# Mutations in an antibody Fv modelled against Death on curing protein

The starting design was an antibody Fv positioned on a largely helical site of Death on curing protein from Bacillales, possibly a single domain of that protein. All structures and outcomes here were computed, not measured in an assay.

Target sequence: MDQRLVDIYVNWQVRLDEDEWYFAKAFEAITNGLSAEEAFNYIPNAVRMILLLQDDFLIWNTLYFLIRLYSIIR

Starting design: VH: EVQLVQSGAEVKEPGSSVKVSCKASGGNFGESVISWVRQAPGQGLEWMGVIIPTLGIANYAQKFQGRVTITADESTTTVYMELSSLRSDDTALYYCARQNARLFTDPEARKKPIPWGQGTLVTVSS VL: AIRMTQSPSSLSASVGDRVTITCRASQSIYRRLNWYQQKPGKAPKVLIYGASSLVSGVPSRFSGSGSGTDFTLTISRLQPEDFATYYCQQYPSMSYSFGGGTKVEIK

Co-folded model of the target and the binder:
Amino acid sequence: MDQRLVDIYVNWQVRLDEDEWYFAKAFEAITNGLSAEEAFNYIPNAVRMILLLQDDFLIWNTLYFLIRLYSIIR
Amino acid sequence: EVQLVQSGAEVKEPGSSVKVSCKASGGNFGESVISWVRQAPGQGLEWMGVIIPTLGIANYAQKFQGRVTITADESTTTVYMELSSLRSDDTALYYCARQNARLFTDPEARKKPIPWGQGTLVTVSS
Amino acid sequence: AIRMTQSPSSLSASVGDRVTITCRASQSIYRRLNWYQQKPGKAPKVLIYGASSLVSGVPSRFSGSGSGTDFTLTISRLQPEDFATYYCQQYPSMSYSFGGGTKVEIK
């Protein structure tokens, strides 16, 4: 699993309290500059993260990240 | 401009099913999050469920779990809501509503309205 | 599922009054709450995203506040066109539950 993705969820509540756009910025740092092929190859990381998460809010934010990856592929 | 056009009004017998369509035009359907919301006469808004068409993931309010199915056809940019085992208290105006998936990631998306369908009246005879 | 408790269920106020409507979530939703206005015979219209972000074209007399579980919609100087029912809605999960609504009647 890509450690950059895992690190997004460390202390996320504190980070979100400081910046309402924390998840948006953190996910954009991964997706910026990705080619369609790189975005496609990243999908398994996003899916594995969703399967590990138990908090509905975190799952939902990661689903939006997955939607973004699909938009790059297309 | 995103537009949502729903299928026409229906009169149904108790115990039957109804399937309402919601065709999206304009915008990017691949980034859609589409909810179904109903409103009984004189009552409040009741969220029924949501679909993320690109992912094929739907989620339903517990009240409707087992009776509602929400599906999407990306090739026609259409979402469907099917409610089974109809009873008289299912008489309501049924809406679809679309959010851009960027609502949580893009401040400019928060400046824009949510497109709603015109509503579909489903009457279940008593 | 997250339950949204909205109060009051209805209120009457005069033009120019300050009106306050509250919404409470059964668990923390941070700032993931929208406010809607619905006039008779019309689909709902979003006024505020994310507890406090005003949609373009919505008059500045509307404002929202709150975080966590307790949220407030305020109309600072009620106008005749503000006669409507107002709903809160949470949206940070795979659920989009609405509050029960607040009908604002103008005397």
């Amino acid at each position: 699993m890509d450690q950059r993705l895992v690190d997004i969820y460390v202390n996320w509540q504190v980070r979100l309290d400081e910046d309402e756009w924390y998840f948006a910025k953190a996910f954009e740092a991964i997706t910026n500059g990705l080619s369609a092929e790189e975005a496609f190859n990243y999908i398994p990381n996003a899916v594995r993260m969703i399967l590990l998460l138990q908090d509905d809010f975190l799952i939902w934010n990661t689903l939006y990240f997955l939607i973004r990856l699909y938009s790059i592929i297309r | 401009e995103v537009q949502l056009v729903q299928s026409g009004a229906e009169v149904k017998e108790p115990g039957s099913s109804v399937k309402v369509s919601c065709k999206a035009s304009g915008g990017n359907f691949g980034e859609s999050v589409i909810s179904w919301v109903r409103q009984a006469p004189g009552q409040g808004l009741e969220w029924m469920g949501v679909i993320i068409p690109t992912l094929g993931i739907a989620n339903y309010a517990q009240k409707f779990q087992g009776r509602v199915t929400i599906t999407a056809d990306e090739s026609t940019t259409t979402v469907y809501m099917e409610l089974s085992s109809l009873r008289s208290d299912d008489t309501a105006l049924y809406y679809c509503a679309r959010q851009n998936a960027r609502l949580f990631t893009d401040p400019e998306a928060r400046k824009k309205p949510i497109p709603w369908g015109q509503g579909t009246l489903v009457t279940v005879s008593s | 599922a997250i339950r949204m408790t909205q109060s009051p269920s209805s209120l009457s106020a005069s033009v120019g009054d300050r009106v306050t409507i509250t919404c409470r979530a059964s668990q923390s939703i941070y700032r993931r709450l929208n406010w809607y206005q619905q006039k008779p015979g019309k689909a709902p219209k979003v006024l505020i995203y994310g507890a406090s972000s005003l949609v373009s074209g919505v008059p500045s007399r509307f404002s929202g506040s709150g975080s966590g579980t307790d949220f407030t919609l305020t109309i600072s100087r009620l106008q005749p066109e503000d006669f409507a029912t107002y709903y809160c809605q949470q949206y940070p999960s795979m659920s989009y539950s609405f509050g029960g609504g607040t009908k604002v009647e103008i005397k």

Numbering runs sequentially along each chain. Binder residues are marked VH or VL, and unmarked residues belong to the target.

CDR-H2 lay against a hydrophobic helical face formed by Trp60, Leu63, Leu66, Ile67 and Tyr70, while CDR-H3 reached Trp21, Ala24 and Tyr64. The VL loops met Leu16, Asp17, Phe57, Trp60 and Tyr64. Salt bridges linked VH Arg110 and VL Arg31 to Glu20, and framework VH Glu74 to Arg74. Each mutant was made from, and compared with, the best design so far, termed the reference.

## VH Thr105Leu

VH Thr105Leu left predicted binding level with the reference and was not kept. In CDR-H3, threonine had packed against Ala24, and the longer leucine also reached Arg68. This position appeared to accept a larger nonpolar group without profiting from it.

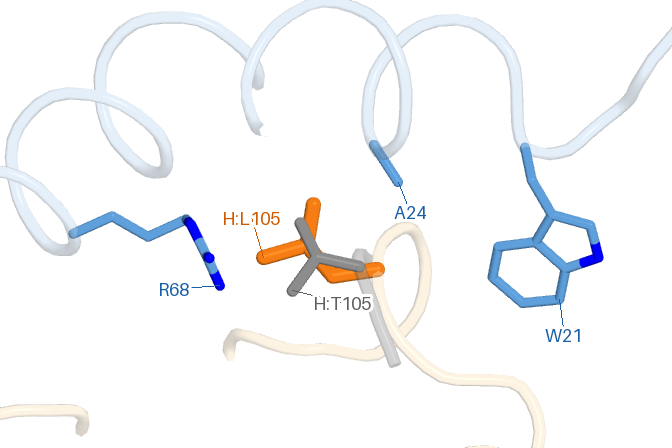
VH Thr105Leu near Trp21, Ala24 and Arg68, with the old side chain gray, the new one orange and target residues blue. Throughout, dashed lines are the polar contacts of just the one model drawn; the text follows the consensus of the predictions, so the two can differ.

## VL Met94Pro

Per the model, binding after VL Met94Pro moved neither up nor down, so the reference stood. Proline preserved this CDR-L3 position's contact with Trp60 and added Asp56. A compact ring apparently served as well as a flexible methionine.

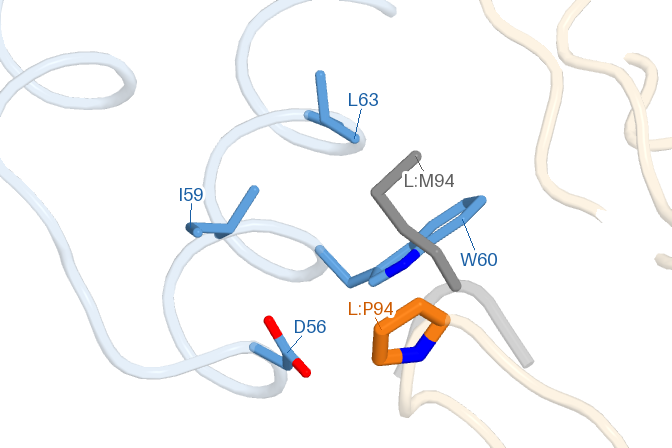
VL Met94Pro with Asp56, Ile59, Trp60 and Leu63.

## VH Phe104Ile and VL Ser93Asn

With VH Phe104Ile and VL Ser93Asn, the binder was expected to bind far less tightly, and both were discarded. The CDR-H3 phenylalanine had rested against Tyr64, whereas the CDR-L3 serine only grazed Asp56 and Trp60. The mutant could not be placed reliably. Lost aromatic packing was a plausible cause, but the two effects could not be separated.

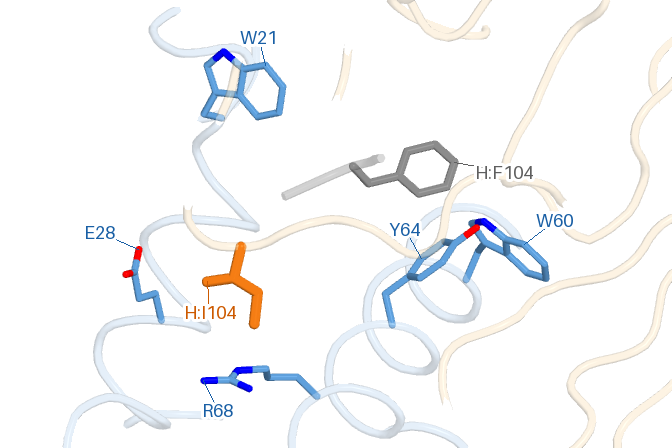
VH Phe104Ile overlaid on the earlier pose, with Trp21, Trp60, Tyr64 and Arg68.

## VH Thr54Asn

With VH Thr54Asn present, the predicted hold on the target loosened, and threonine was retained. It had packed from CDR-H2 against Tyr70, and the mutant's pose was uncertain. Asparagine offers a polar amide and no methyl group, which may have suited that aromatic surface poorly.

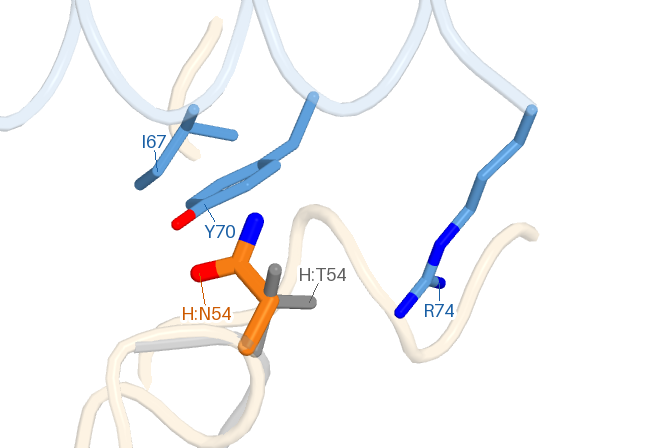
VH Thr54Asn overlaid on the earlier pose, with Ile67, Tyr70 and Arg74.

## VH Thr54Leu

When VH Thr54Leu was introduced, modelled binding held steady and the reference was unchanged. Leucine kept Tyr70 and extended to Ile67 and Arg74, but neighbouring VH Leu55 lost Leu63. The gain and loss may have cancelled, although nonpolar character was clearly better tolerated than the amide.

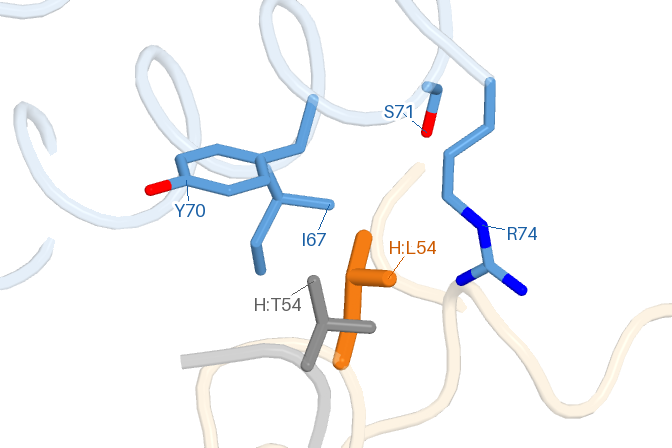
VH Thr54Leu with Ile67, Tyr70, Ser71 and Arg74.

## VH Leu55Thr

Once VH Leu55Thr was introduced, the predicted interaction weakened, and the mutation was dropped. This CDR-H2 leucine had nestled among Leu63, Leu66, Ile67 and Tyr70. No dependable pose emerged for the mutant, whose shorter, more polar threonine probably could not cover that hydrophobic patch.

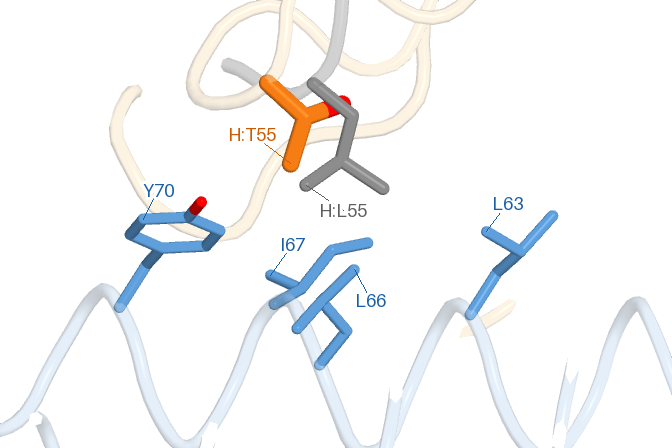
VH Leu55Thr with Leu63, Leu66, Ile67 and Tyr70.

## VH Ile52Val and VL Tyr96Asp

The pair VH Ile52Val and VL Tyr96Asp left computed binding about the same and was not adopted. In CDR-H2, valine kept Trp60 and Ile67 but no longer reached Leu63. In CDR-L3, aspartate gave up the tyrosine's hydrogen bond to Tyr64 and found no stable partner. The contacts did not explain why these losses were tolerated.

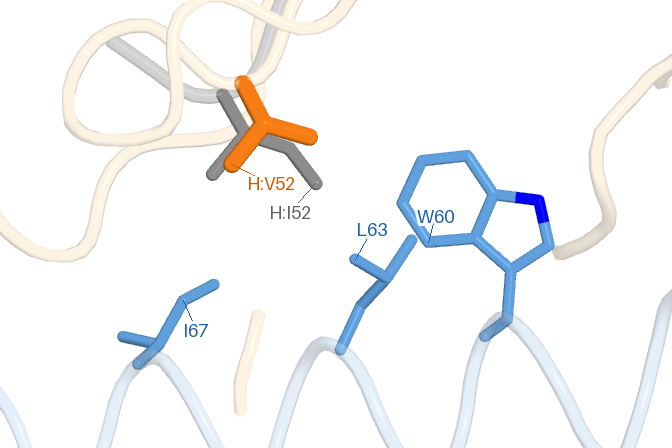
VH Ile52Val with Trp60, Leu63 and Ile67.

## VH Phe104Thr

The model's estimate of binding moved downward after VH Phe104Thr, which was rejected. The phenyl ring that had met Tyr64 was gone, and the binder's placement became uncertain. Made alone, this mutation suggested that a small polar side chain could not replace that aromatic surface.

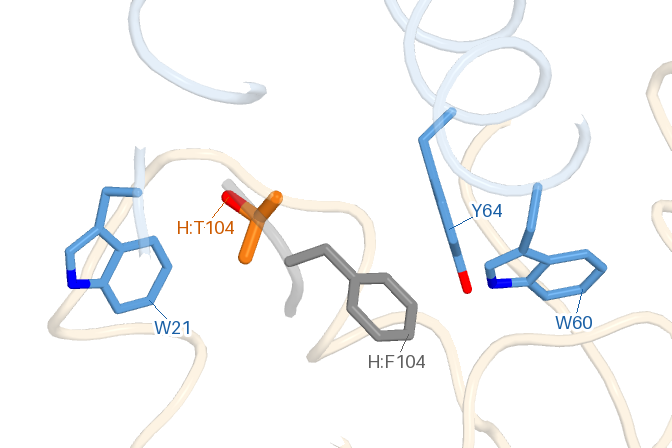
VH Phe104Thr overlaid on the earlier pose, with Trp21, Trp60 and Tyr64.

## VH Leu55Trp

With VH Leu55Trp, the binder was expected to bind less tightly, so leucine stayed. The mutant yielded no trustworthy pose against the patch between Leu63 and Tyr70. Since both threonine and the bulky indole fared worse, the site seemed to need a hydrophobic group of about leucine's size.

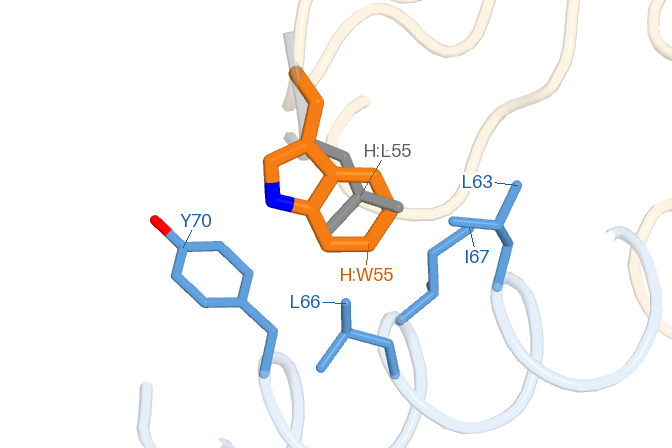
VH Leu55Trp with Leu63, Leu66, Ile67 and Tyr70.

## VL Arg32Gln and VL Ser93Thr

With VL Arg32Gln and VL Ser93Thr present, the predicted hold tightened, and this mutant became the reference. The CDR-L1 glutamine packed against Phe57 as arginine had, and VL Tyr30 now joined it there. Threonine brushed Phe57 and Trp60, where serine had brushed Asp56 and Trp60. A less charged, closer fit around Phe57 may have helped, but neither mutation was tested alone.

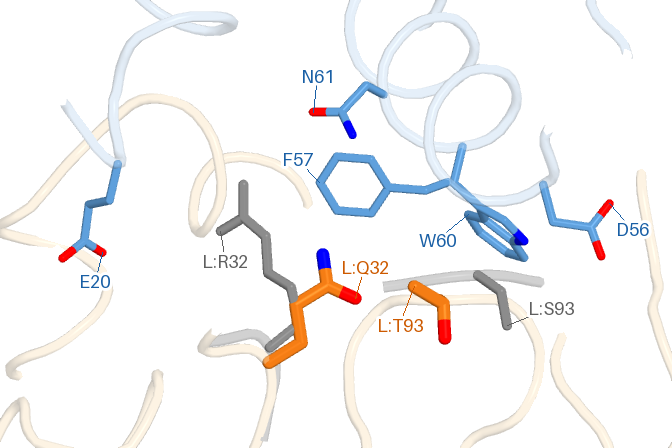
VL Arg32Gln and VL Ser93Thr with Glu20, Asp56, Phe57, Trp60 and Asn61.

## VH Val33Trp

When VH Val33Trp was introduced into the new reference, modelled binding declined, and it was set aside. In CDR-H1, valine had contacted Tyr64, whereas tryptophan spread across Trp60, Leu63, Tyr64 and Ile67. VH Arg102 also lost its unfavorable proximity to Arg68. These apparent gains did not account for the result, though the large ring may have strained the fit.

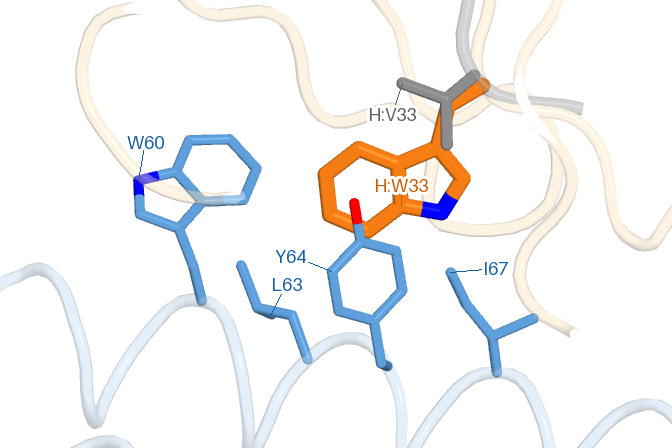
VH Val33Trp with Trp60, Leu63, Tyr64 and Ile67.

## VH Phe104Leu

Once VH Phe104Leu was introduced, the computed interaction weakened, and phenylalanine was retained. Leucine still packed against Tyr64, so hydrophobic contact alone appeared insufficient. Together with the earlier mutants at this position, the result pointed to a preference for a broad, flat ring.

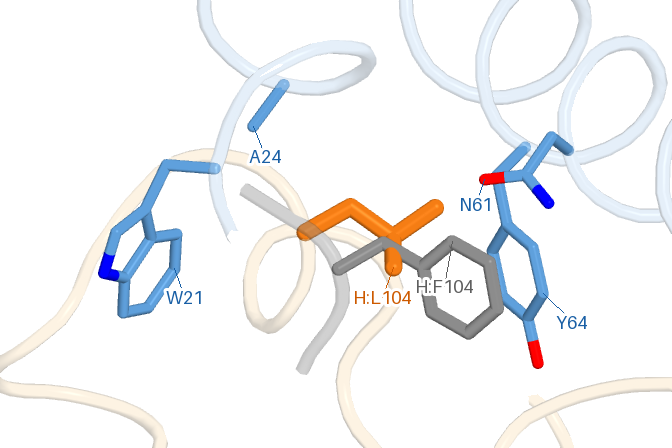
VH Phe104Leu with Trp21, Ala24, Asn61 and Tyr64.

## VL Pro92Tyr

VL Pro92Tyr improved predicted binding and was carried forward. In the reference, this CDR-L3 proline had only skimmed Trp60 and Tyr64, whereas tyrosine packed against Phe57. VL Tyr91 gained a backbone hydrogen bond to Trp60, and VL Thr93 settled against Asp56. VL Tyr30 left Trp12 and Phe57 and regained its hydrogen bond to the Leu16 backbone. Both the aromatic pairing and release of proline's backbone constraint may have contributed.

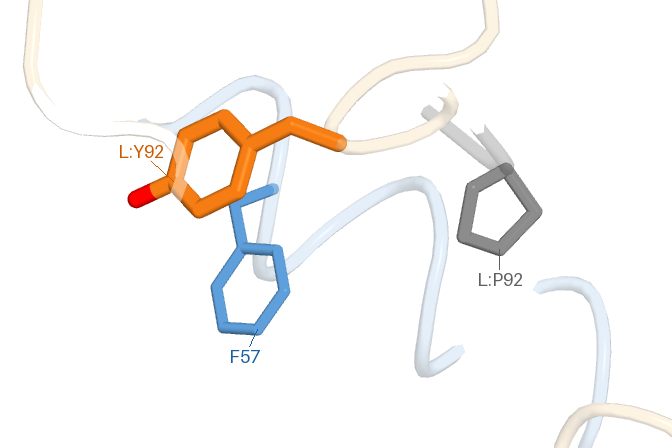
VL Pro92Tyr with Phe57, showing the old binder overlaid on the new pose.

## VH Val33Ile

Per the model, binding moved upward after VH Val33Ile, giving a new reference. Valine had by now made only glancing contact with Trp60 and Ile67, while isoleucine packed against both and against Tyr64. The extra carbon probably filled a small gap, keeping valine's β-branched shape without tryptophan's bulk.

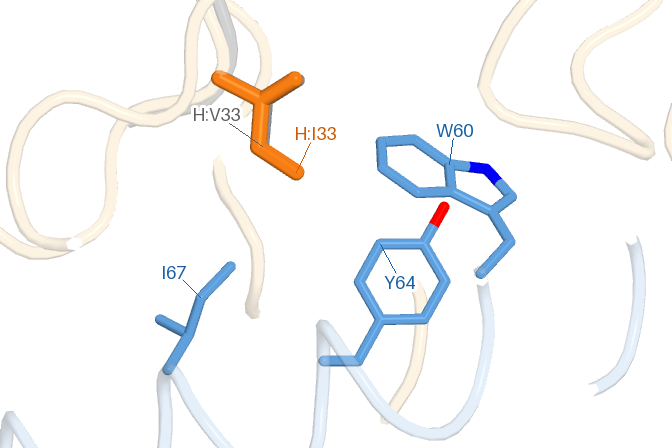
VH Val33Ile with Trp60, Tyr64 and Ile67.

## VL Tyr96Gly

With VL Tyr96Gly, the binder was expected to bind much less tightly, and the mutation was discarded. Tyrosine packed against Trp60 in this reference, and glycine made no lasting contact. Aspartate had been tolerated here in an earlier double mutant, so the ring may have gained importance as the interface shifted, or glycine may have loosened CDR-L3.

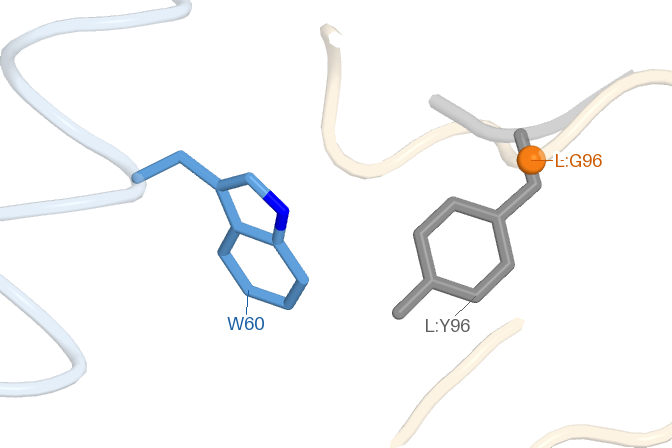
VL Tyr96Gly with Trp60.

## VH Pro107Met

With VH Pro107Met present, the predicted hold loosened, so proline stayed. Both side chains packed against Trp21, leaving no clear explanation in the contacts. Proline's rigid ring may have steadied CDR-H3 or fitted the indole face better.

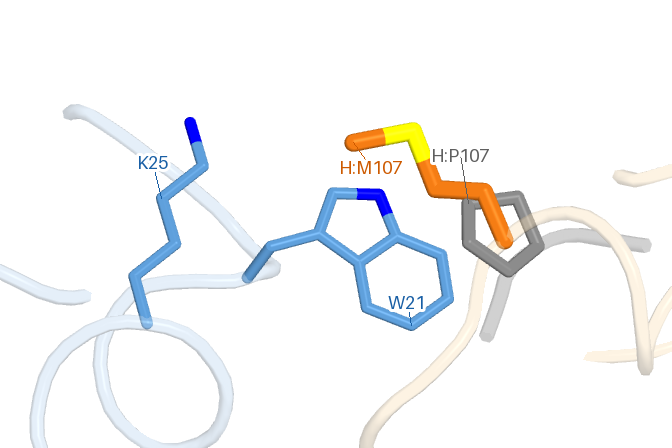
VH Pro107Met with Trp21 and Lys25.

## VH Ile33Leu

When VH Ile33Leu was introduced, modelled binding declined sharply, and isoleucine was kept. Leucine retained Trp60 but lost Tyr64 and Ile67. The two side chains are isomers, so the difference probably lay in shape, with branching close to the backbone directing isoleucine toward the helix.

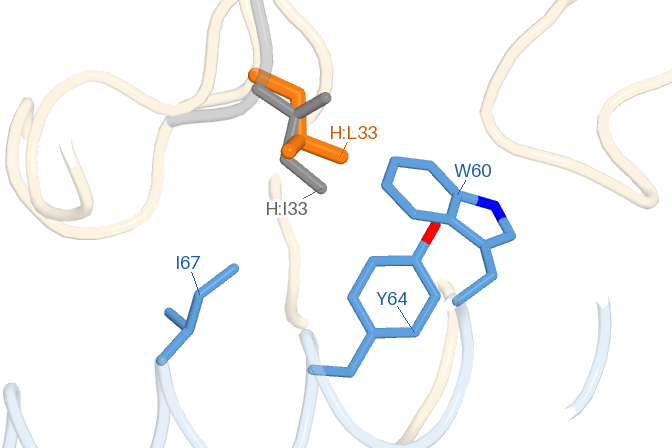
VH Ile33Leu with Trp60, Tyr64 and Ile67.

## VH Asp106Leu

Once VH Asp106Leu was introduced, the predicted interaction weakened, and the mutation was not kept. Aspartate and leucine alike made only marginal contact with Trp21, so target contacts did not explain the loss. The carboxylate may have supported CDR-H3 or suited a solvent-exposed position.

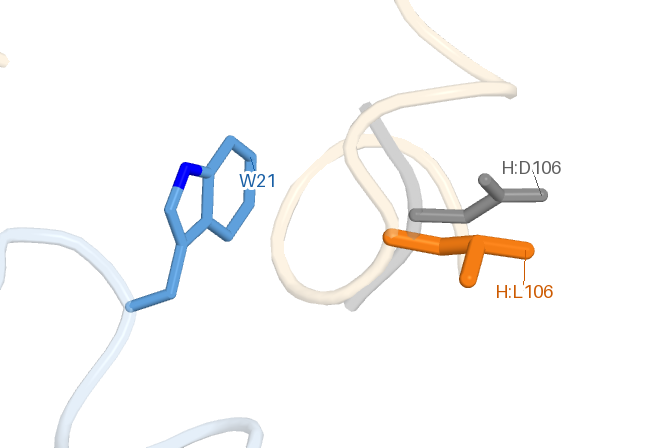
VH Asp106Leu with Trp21.

## The overall best design

The best design combined VH Val33Ile with VL Arg32Gln, VL Pro92Tyr and VL Ser93Thr. Its interface was modelled with confidence, and its predicted binding was far better than that of the starting design.

Final design: VH: EVQLVQSGAEVKEPGSSVKVSCKASGGNFGESIISWVRQAPGQGLEWMGVIIPTLGIANYAQKFQGRVTITADESTTTVYMELSSLRSDDTALYYCARQNARLFTDPEARKKPIPWGQGTLVTVSS VL: AIRMTQSPSSLSASVGDRVTITCRASQSIYRQLNWYQQKPGKAPKVLIYGASSLVSGVPSRFSGSGSGTDFTLTISRLQPEDFATYYCQQYYTMSYSFGGGTKVEIK

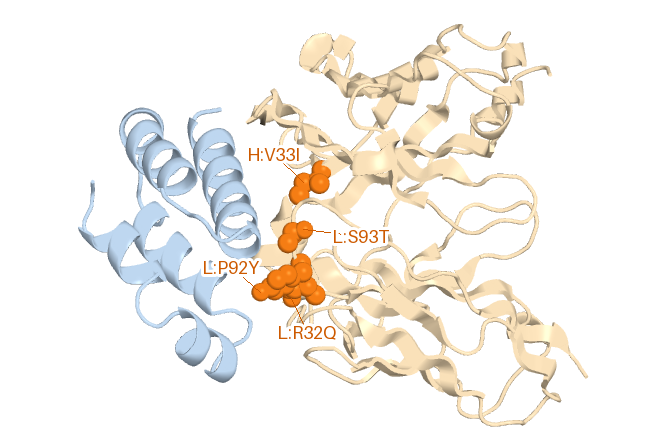
The whole final complex, with the target pale blue, the binder pale orange and side chains that differ from the start as orange spheres.

## What the predictions favored against this target

The predictions favored closely fitted hydrophobic side chains along the helix from Trp60 to Tyr70. VH Ile33 met Trp60, Tyr64 and Ile67, and VH Leu55 covered Leu66, Ile67 and Tyr70, flanked by VH Ile52 and a threonine or leucine at VH position 54. Rings were preferred opposite the target's aromatic residues: VH Phe104 at Tyr64, VL Tyr92 at Phe57, VL Tyr96 at Trp60 and VH Pro107 at Trp21.

VL Gln32 and VL Thr93 were favored as a pair. The salt bridges to Glu20 and Arg74 were present in both the starting and final models, but their value was never tested. VL position 94 and VH position 105 each tolerated a nonpolar replacement without gain.

The predictions disfavored tryptophan at VH positions 33 and 55, leucine at VH position 33, asparagine at VH position 54 and threonine at VH position 55. They also argued against removing the VH Phe104 or VH Pro107 ring, reducing VL Tyr96 to glycine, or replacing VH Asp106 with leucine. Added bulk or contact was not enough by itself, and the models favored side chains whose shape matched the target surface.